# A nanobody against a phage XkdN-like protein

The surface this nanobody covers is mostly helical, with an acidic stretch beside a patch of hydrophobic side chains and short strands. It belongs to a phage XkdN-like protein from Negativicutes. All structures and binding effects here are predicted rather than measured.

Target sequence: MNLAEALLAADAGKVMKKATKDFEVKRLSGIIGEPFLLHLCQIPSRRVREIQDGAVKFDRNNKPVGADTYKLQIMLLVDGITNKDFDNREVLKHYGAGTRKDLFEKLFNAGEIADIAEQITELCGFGGEQGAAKVEEVKN

Starting nanobody: QVQLVESGGGLVRTGGSLRLSCAASGSDVVLGSIKWYRQAPGLQREWIATIRASGGTDYASSVEGRFTGSRENEETVYLYLNNLEPEDTAVYYCEVRDLFRFETYWGQGTQVTVSS

Computed backbone of the complex, before any changes:
């Protein structure tokens, strides 16, 4: 069976399914007395590229010199966290946040932001358990 | 560019202990989790531990309770191998990802040999 035949036989919904996982922020779980679970989702490849491009730093000669690591991490959180709870206007008001981004910056410490961003990149890249597992469900 | 160096391997008897270290160096990168893998002769590389940027740890069931990871700083982690058995004989590698480019870096490995 060639690749075209295999793709035509496959369930498109299973082939194109986005990778997801839950991630617990244990510090916040301890504070609120119940599991603080983030629902993480693979970010579309074009959007990941846009986030990467937006995080590039340039010197005074407009030459790329690296990445704004924090900007990259926080934008991965903004797009990769899917819990609708963080769009709740009363929650935003309670924490003095104007946006989801502001809220995440207030809720999470630097280590947590780094950890969450890494989990989101695993969902977006090859080699991560979640990405490979989702592809496995497709039968050829 | 990130360079990783593992050290601390050696020959020990069954029941013995070792401390492995993984030191990362590089400019203009932010290192995420440092992960430990091992590879015995003729087998595939096996994940055994993760030391996250925050310091949190996860372990494979085959080593949980015997191996303990810790982060000394942003660049260096340790893996304490306790109650070693001959089946723990392998080359131990550390791995880190560049979160910006989704690139993965590996060290050269350090040999652990457990004699009966």
């Amino acid at each position: 069976m060639n690749l075209a035949e295999a793709l035509l036989a496959a369930d498109a919904g299973k082939v194109m399914k986005k990778a997801t996982k839950d991630f617990e922020v244990k510090r916040l779980s301890g504070i609120i007395g119940e599991p603080f679970l983030l629902h993480l989702c693979q970010i579309p490849s074009r959007r990941v590229r846009e986030i990467q491009d937006g995080a590039v730093k340039f010197d005074r000669n407009n030459k790329p010199v690296g990445a704004d690591t924090y900007k990259l991490q926080i934008m991965l959180l903004v797009d990769g966290i899917t819990n609708k709870d963080f769009d709740n206007r009363e929650v935003l008001k309670h924490y003095g946040a104007g946006t989801r981004k502001d809220l995440f910056e207030k809720l999470f410490n630097a280590g947590e932001i780094a950890d969450i961003a890494e989990q989101i990149t695993e969902l977006c890249g090859f080699g991560g358990e979640q990405g490979a597992a989702k592809v496995e469900e497709v039968k050829n | 560019q990130v360079q990783l160096v593992e050290s601390g391997g050696g020959l020990v008897r069954t029941g013995g202990s070792l401390r492995l270290s993984c030191a990362a160096s590089g400019s203009d990168v932010v290192l995420g989790s440092i992960k430990w893998y091992r590879q015995a002769p003729g087998l595939q590389r096996e994940w055994i531990a993760t030391i996250r940027a925050s310091g949190g740890t996860d372990y494979a069931s085959s080593v949980e309770g015997r191996f303990t990871g810790s982060r000394e700083n942003e660049e260096t982690v340790y893996l304490y191998l306790n109650n070693l058995e001959p089946e723990d004989t392998a080359v131990y590698y550390c791995e880190v990802r560049d979160l910006f480019r989704f690139e993965t870096y590996w060290g050269q490995g350090t040999q652990v040999t457990v004699s009966s």

Numbering runs sequentially along each chain, not by an antibody scheme. Residues belong to the nanobody unless marked as the target's. Each mutant is built on and compared with the current lead, initially the starting design.

## The acidic helix and its hydrophobic edge

Ser33 in CDR1 hydrogen-bonds to target Glu118 through both backbone and side chain. With threonine in place of Ser33, is binding predicted to drop? Yes, it is. No reliable binding arrangement emerges, perhaps because the extra methyl group crowds these bonds.

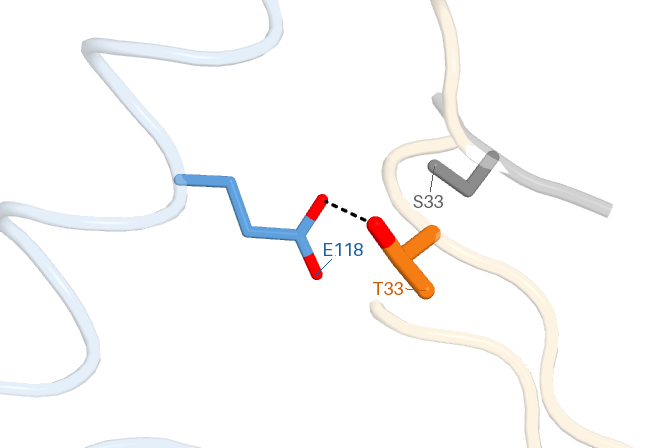
Threonine (orange) in place of Ser33 (gray), with target Glu118 (blue). Dashes in these pictures mark polar contacts in a single prediction; the discussion ignores those that don't recur across predictions.

In CDR3, Arg97 grazes target Thr121 and Glu122, while Leu99 rests against target Glu118. Might serine in place of Arg97 plus lysine in place of Leu99 bind more poorly? Yes, poorer binding is expected. The complex is too uncertain to interpret, and neither change can be blamed alone.

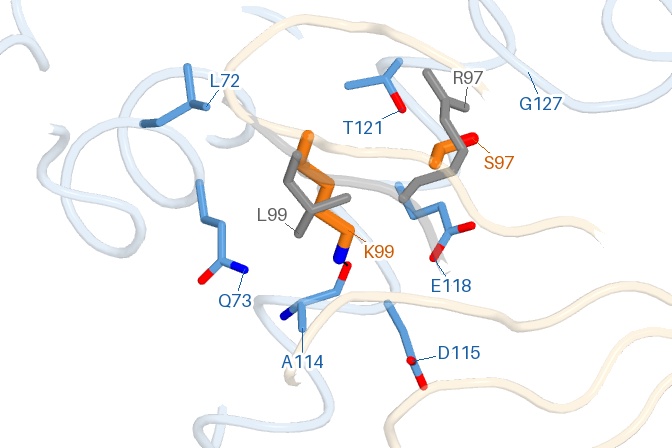
Serine at 97 and lysine at 99, with target Gln73, Glu118 and Thr121.

Phe102 lies against target Val48 and Thr121. Would histidine in place of Phe102 strengthen binding? No, predicted binding stays about the same, so the current lead stands. The nanobody shifts, and histidine hydrogen-bonds to target Gln52 and meets target Phe126, apparently an even trade.

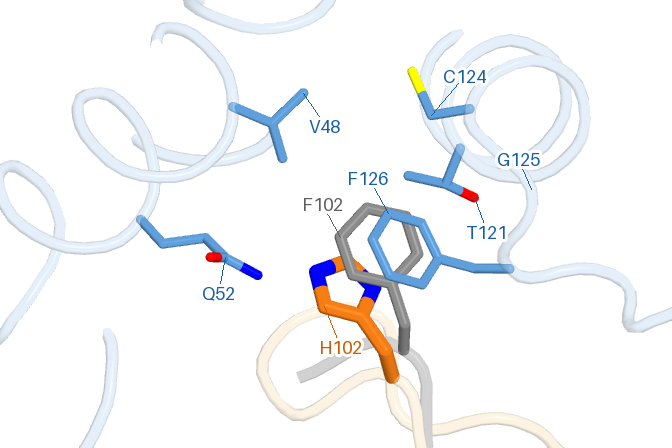
Histidine in place of Phe102, with target Val48, Gln52, Thr121 and Phe126.

What is the expected effect on affinity of glutamate in place of Ser33, the hydrogen-bond partner of target Glu118? A decrease. The nanobody cannot be placed confidently; a longer, negative side chain probably both crowds and repels the target's glutamate.

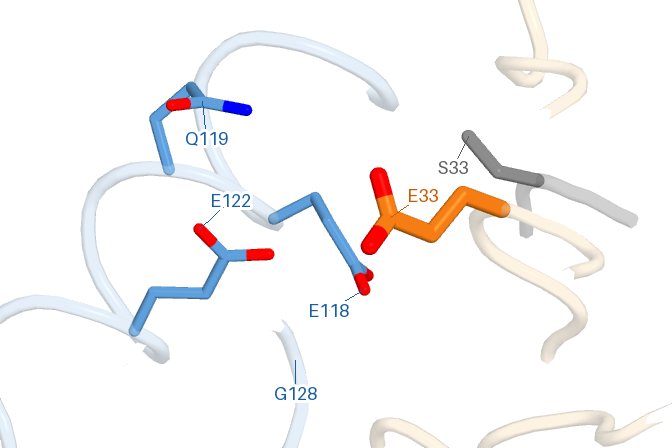
Glutamate in place of Ser33, with target Glu118, Gln119 and Glu122.

Assume isoleucine in place of Phe102, whose ring touches target Val48 and Thr121. Is binding predicted to drop? No, it should stay level, and the change is not kept. Isoleucine leans on target Phe126 instead, suggesting that an aromatic ring is optional here.

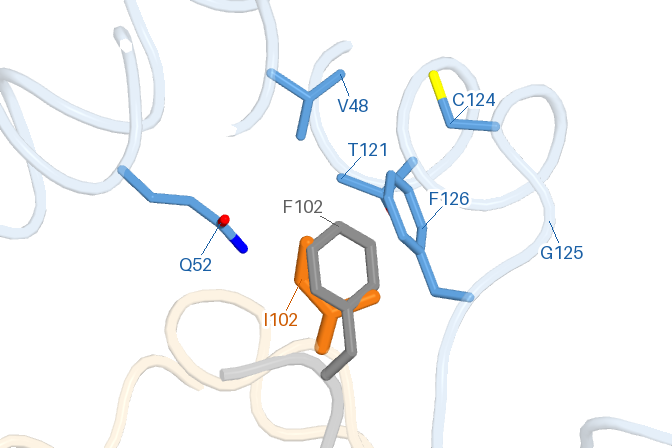
Isoleucine in place of Phe102, with target Val48, Thr121 and Phe126.

At the same contact with target Val48 and Thr121, might tryptophan in place of Phe102 bind more poorly? No; similar binding is expected, and phenylalanine stays. Tryptophan keeps both partners and adds target Gln52, Cys124 and Phe126. The contacts don't explain why this brings no gain.

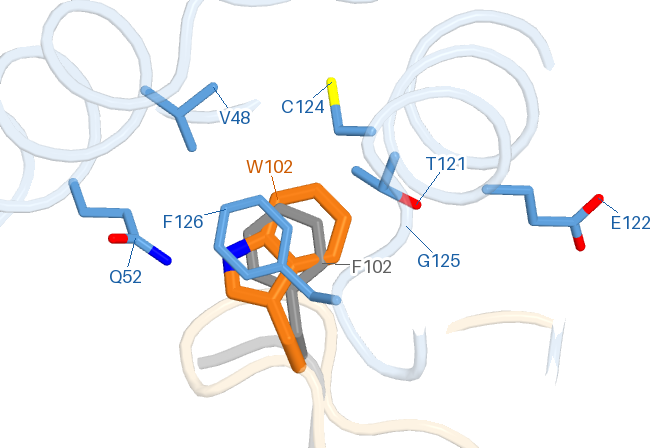
Tryptophan in place of Phe102, with target Val48, Gln52, Thr121, Cys124 and Phe126.

Ser54 in CDR2 touches target Gly111 and hydrogen-bonds to target Asp115 through backbone and side chain. Would aspartate in place of Ser54 strengthen binding? No, it is predicted to weaken. No dependable complex results, plausibly because the two aspartates repel.

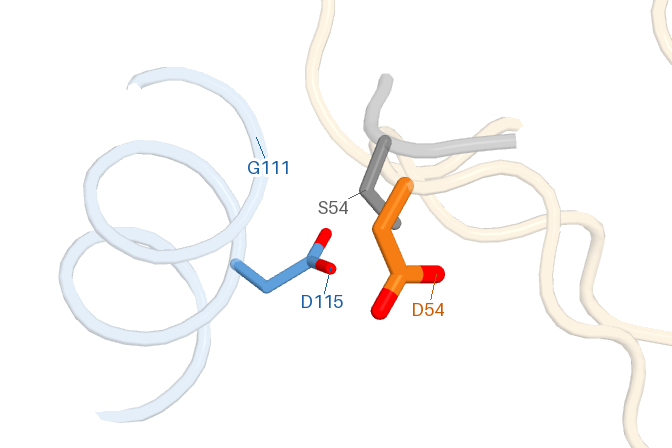
Aspartate in place of Ser54, with target Gly111 and Asp115.

Arg97 only brushes target Thr121 and Glu122, and Phe102 sits on target Val48 and Thr121. How is affinity expected to respond to tryptophan in place of Arg97 plus methionine in place of Phe102? It increases, making this mutant the current lead.

Trp97 hydrogen-bonds to target Thr121 and spreads over target Glu118, Phe126 and Gly127. Met102 keeps the old contacts and adds target Phe126, while Leu99 trades target Glu118 for target Leu72 and Thr121. The broad indole may fill underused space, though neither change is tested alone.

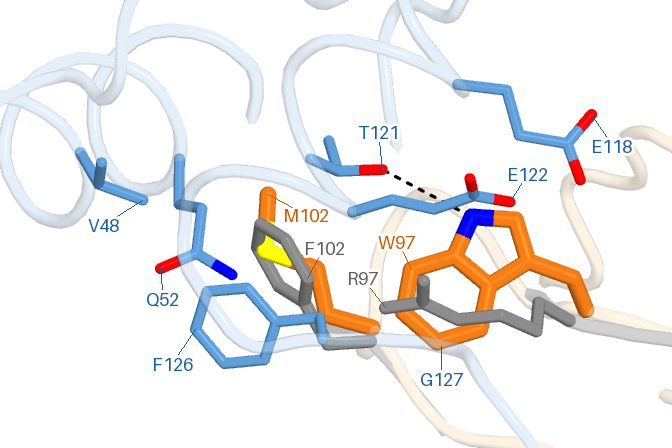
Tryptophan at 97 and methionine at 102, with target Val48, Glu118, Thr121 and Phe126.

## The short strands and neighboring helices

Asp28 in CDR1 skims target Val65 and Gly66. Suppose we have isoleucine in place of Asp28: is binding predicted to drop? No, it's predicted to rise sharply, and this becomes the current lead. Ile28 nestles against target Val56, Gly66 and Ala67, a nonpolar patch that likely suits a hydrocarbon better than a charge. The nanobody also shifts: among other adjustments, Val30 reaches target Leu72 and Arg52 eases away from target Asp115.

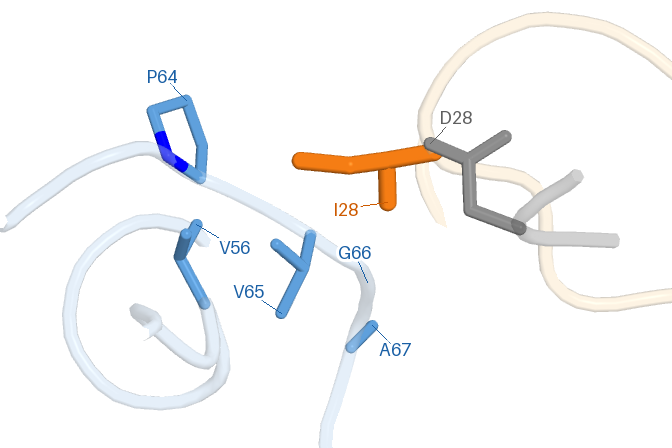
Isoleucine in place of Asp28, with target Val56 and Pro64 through Ala67.

Ala53 now touches target Ala114, and Trp97 covers target Glu118, Thr121, Glu122 and Phe126. Phe100 sits among target Gln52, Val56, Ala67 and Leu72. Might leucine in place of both Ala53 and Trp97, with asparagine in place of Phe100, bind more poorly? Yes, far poorer binding is expected. No credible arrangement appears. Losing two aromatic side chains may be responsible, but the three effects cannot be separated.

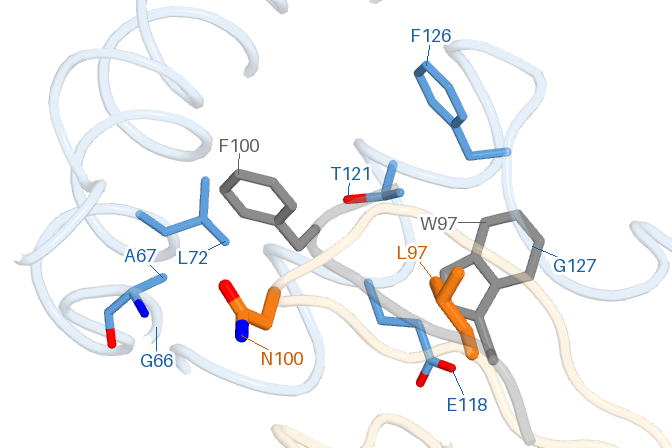
Leucine at 97 and asparagine at 100, with target Ala67, Leu72, Glu118 and Phe126.

Arg52 makes only glancing contact with target Asp115. Would valine in place of Arg52 strengthen binding? No, predicted binding weakens greatly. Valine also just grazes that aspartate, the nanobody shifts, and Ala53 loses target Ala114. These contacts hardly explain so large a loss; arginine may supply longer-range attraction to the acidic surface.

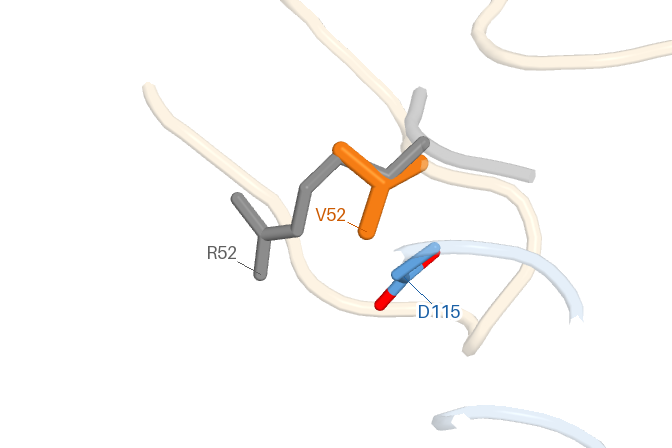
Valine in place of Arg52, with target Asp115.

Phe100 presses against target Gln52, Val56, Ala67 and Leu72, and its backbone hydrogen-bonds to that glutamine. What is the expected effect on affinity of serine in place of Phe100? A large decrease. The nanobody docks differently, with serine scarcely reaching target Ala67, Thr69 and Leu72. This site seems to need hydrophobic bulk.

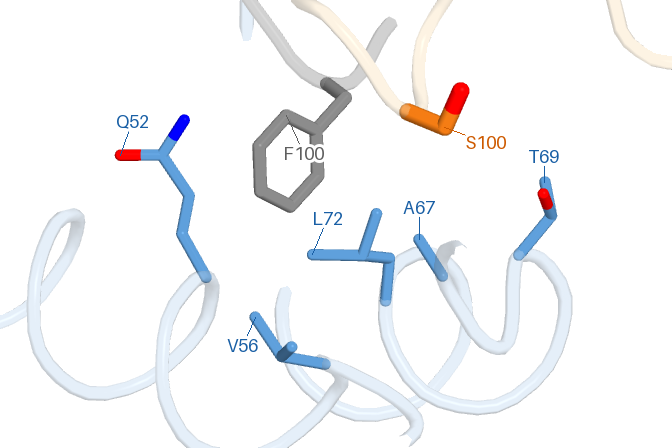
Serine in place of Phe100, with target Gln52, Val56, Ala67 and Leu72.

## Around the target's Glu118 and Gln52

Gly32 lies just within reach of target Glu118. Assume aspartate in place of Gly32. Is binding predicted to drop? Yes, steeply. The modelled complex becomes unreliable, possibly through charge repulsion or because the loop needs glycine's flexibility.

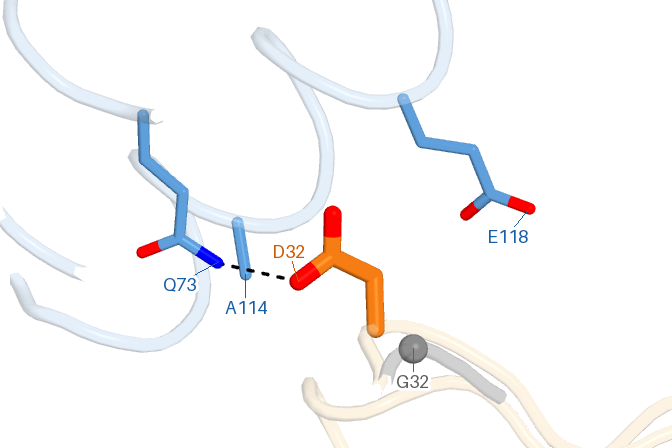
Aspartate in place of Gly32, with target Gln73, Ala114 and Glu118.

In the current lead, Leu99 contacts target Glu118 and Thr121. Might glutamine in place of Leu99 bind more poorly? No; better binding is expected, and the change is kept. Gln99 hydrogen-bonds to target Gln73, Glu118 and the backbone of target Ala114, while Ala53 gains a backbone hydrogen bond to target Asp115. The amide likely satisfies polar groups that leucine cannot.

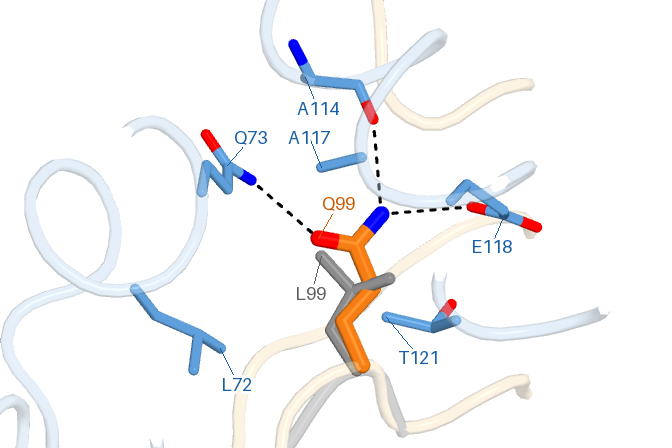
Glutamine in place of Leu99, with target Gln73, Ala114 and Glu118.

Ile34 has no lasting target contact, Phe100 lies against target Gln52, Val56, Ala67 and Leu72, and Arg101 brushes target Gln52. Would methionine in place of Ile34, leucine in place of Phe100 and tyrosine in place of Arg101 together strengthen binding? Yes, predicted binding gets stronger, and all three carry forward.

Leu100 retains the backbone hydrogen bond and the contacts with target Gln52 and Leu72. Met34 makes no steady contact, and Tyr101 only skims target Gln52 and Val56. Elsewhere, Ile28 reaches target Pro64 and Arg52 settles against target Asp115, while Ala53 loses its contacts. None of this clearly explains the gain or singles out one change.

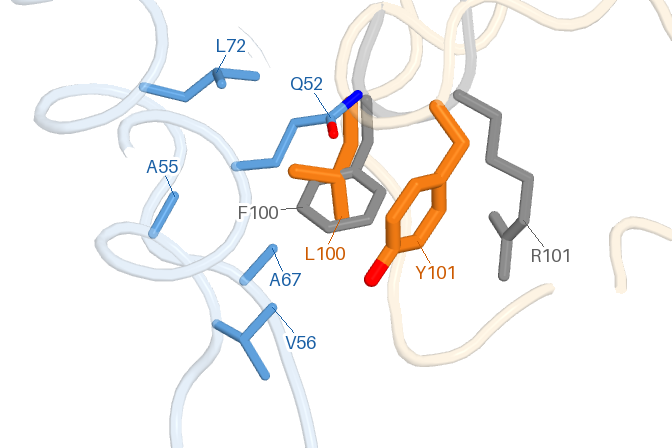
Leucine at 100 and tyrosine at 101, with target Gln52, Val56 and Leu72.

Gln99 links target Gln73, Ala114 and Glu118 through hydrogen bonds. What should arginine in place of Gln99 do to affinity? A large decrease is predicted, with no trustworthy placement of the nanobody. Despite the acids nearby, arginine is probably too long, and its side chain cannot accept hydrogen bonds as an amide does.

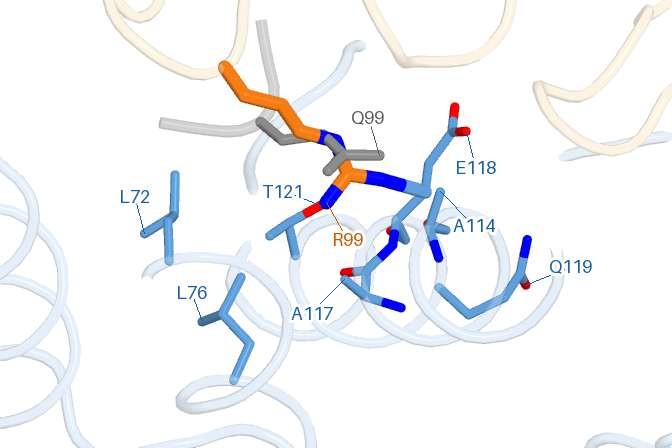
Arginine in place of Gln99, with target Leu72, Ala114 and Glu118.

## The whole interface

The best design carries Ile28, Met34, Trp97, Gln99, Leu100, Tyr101 and Met102. Its interface is confidently modelled, and it is predicted to bind far better than the starting nanobody.

Its sequence: QVQLVESGGGLVRTGGSLRLSCAASGSIVVLGSMKWYRQAPGLQREWIATIRASGGTDYASSVEGRFTGSRENEETVYLYLNNLEPEDTAVYYCEVWDQLYMETYWGQGTQVTVSS

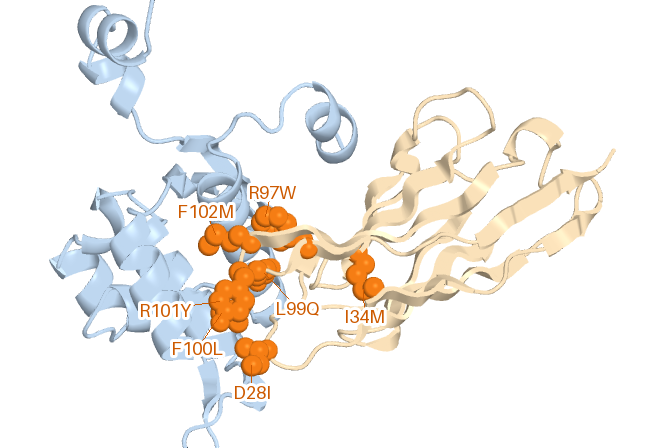
The final complex, with the target pale blue, the nanobody pale orange and its changed side chains as orange spheres.

Along the target's acidic helix, the predictions favor neutral hydrogen-bonding side chains: Ser33 for target Glu118, Ser54 for target Asp115, and Gln99 bridging to target Gln73. They also favor keeping Gly32, and Arg52, which ends up salt-bridged to target Asp115. Lys35, Trp47 and Thr50 engage target Glu137 in the final model, but no mutant tests them.

Beside this polar region, the predictions favor hydrophobic packing: isoleucine at 28, leucine or phenylalanine at 100, and tryptophan at 97 paired with methionine at 102, a position that tolerates several sizeable side chains. They argue against acids at 32, 33 or 54, extra bulk at 33, long positive side chains at 99, and small polar ones at 100.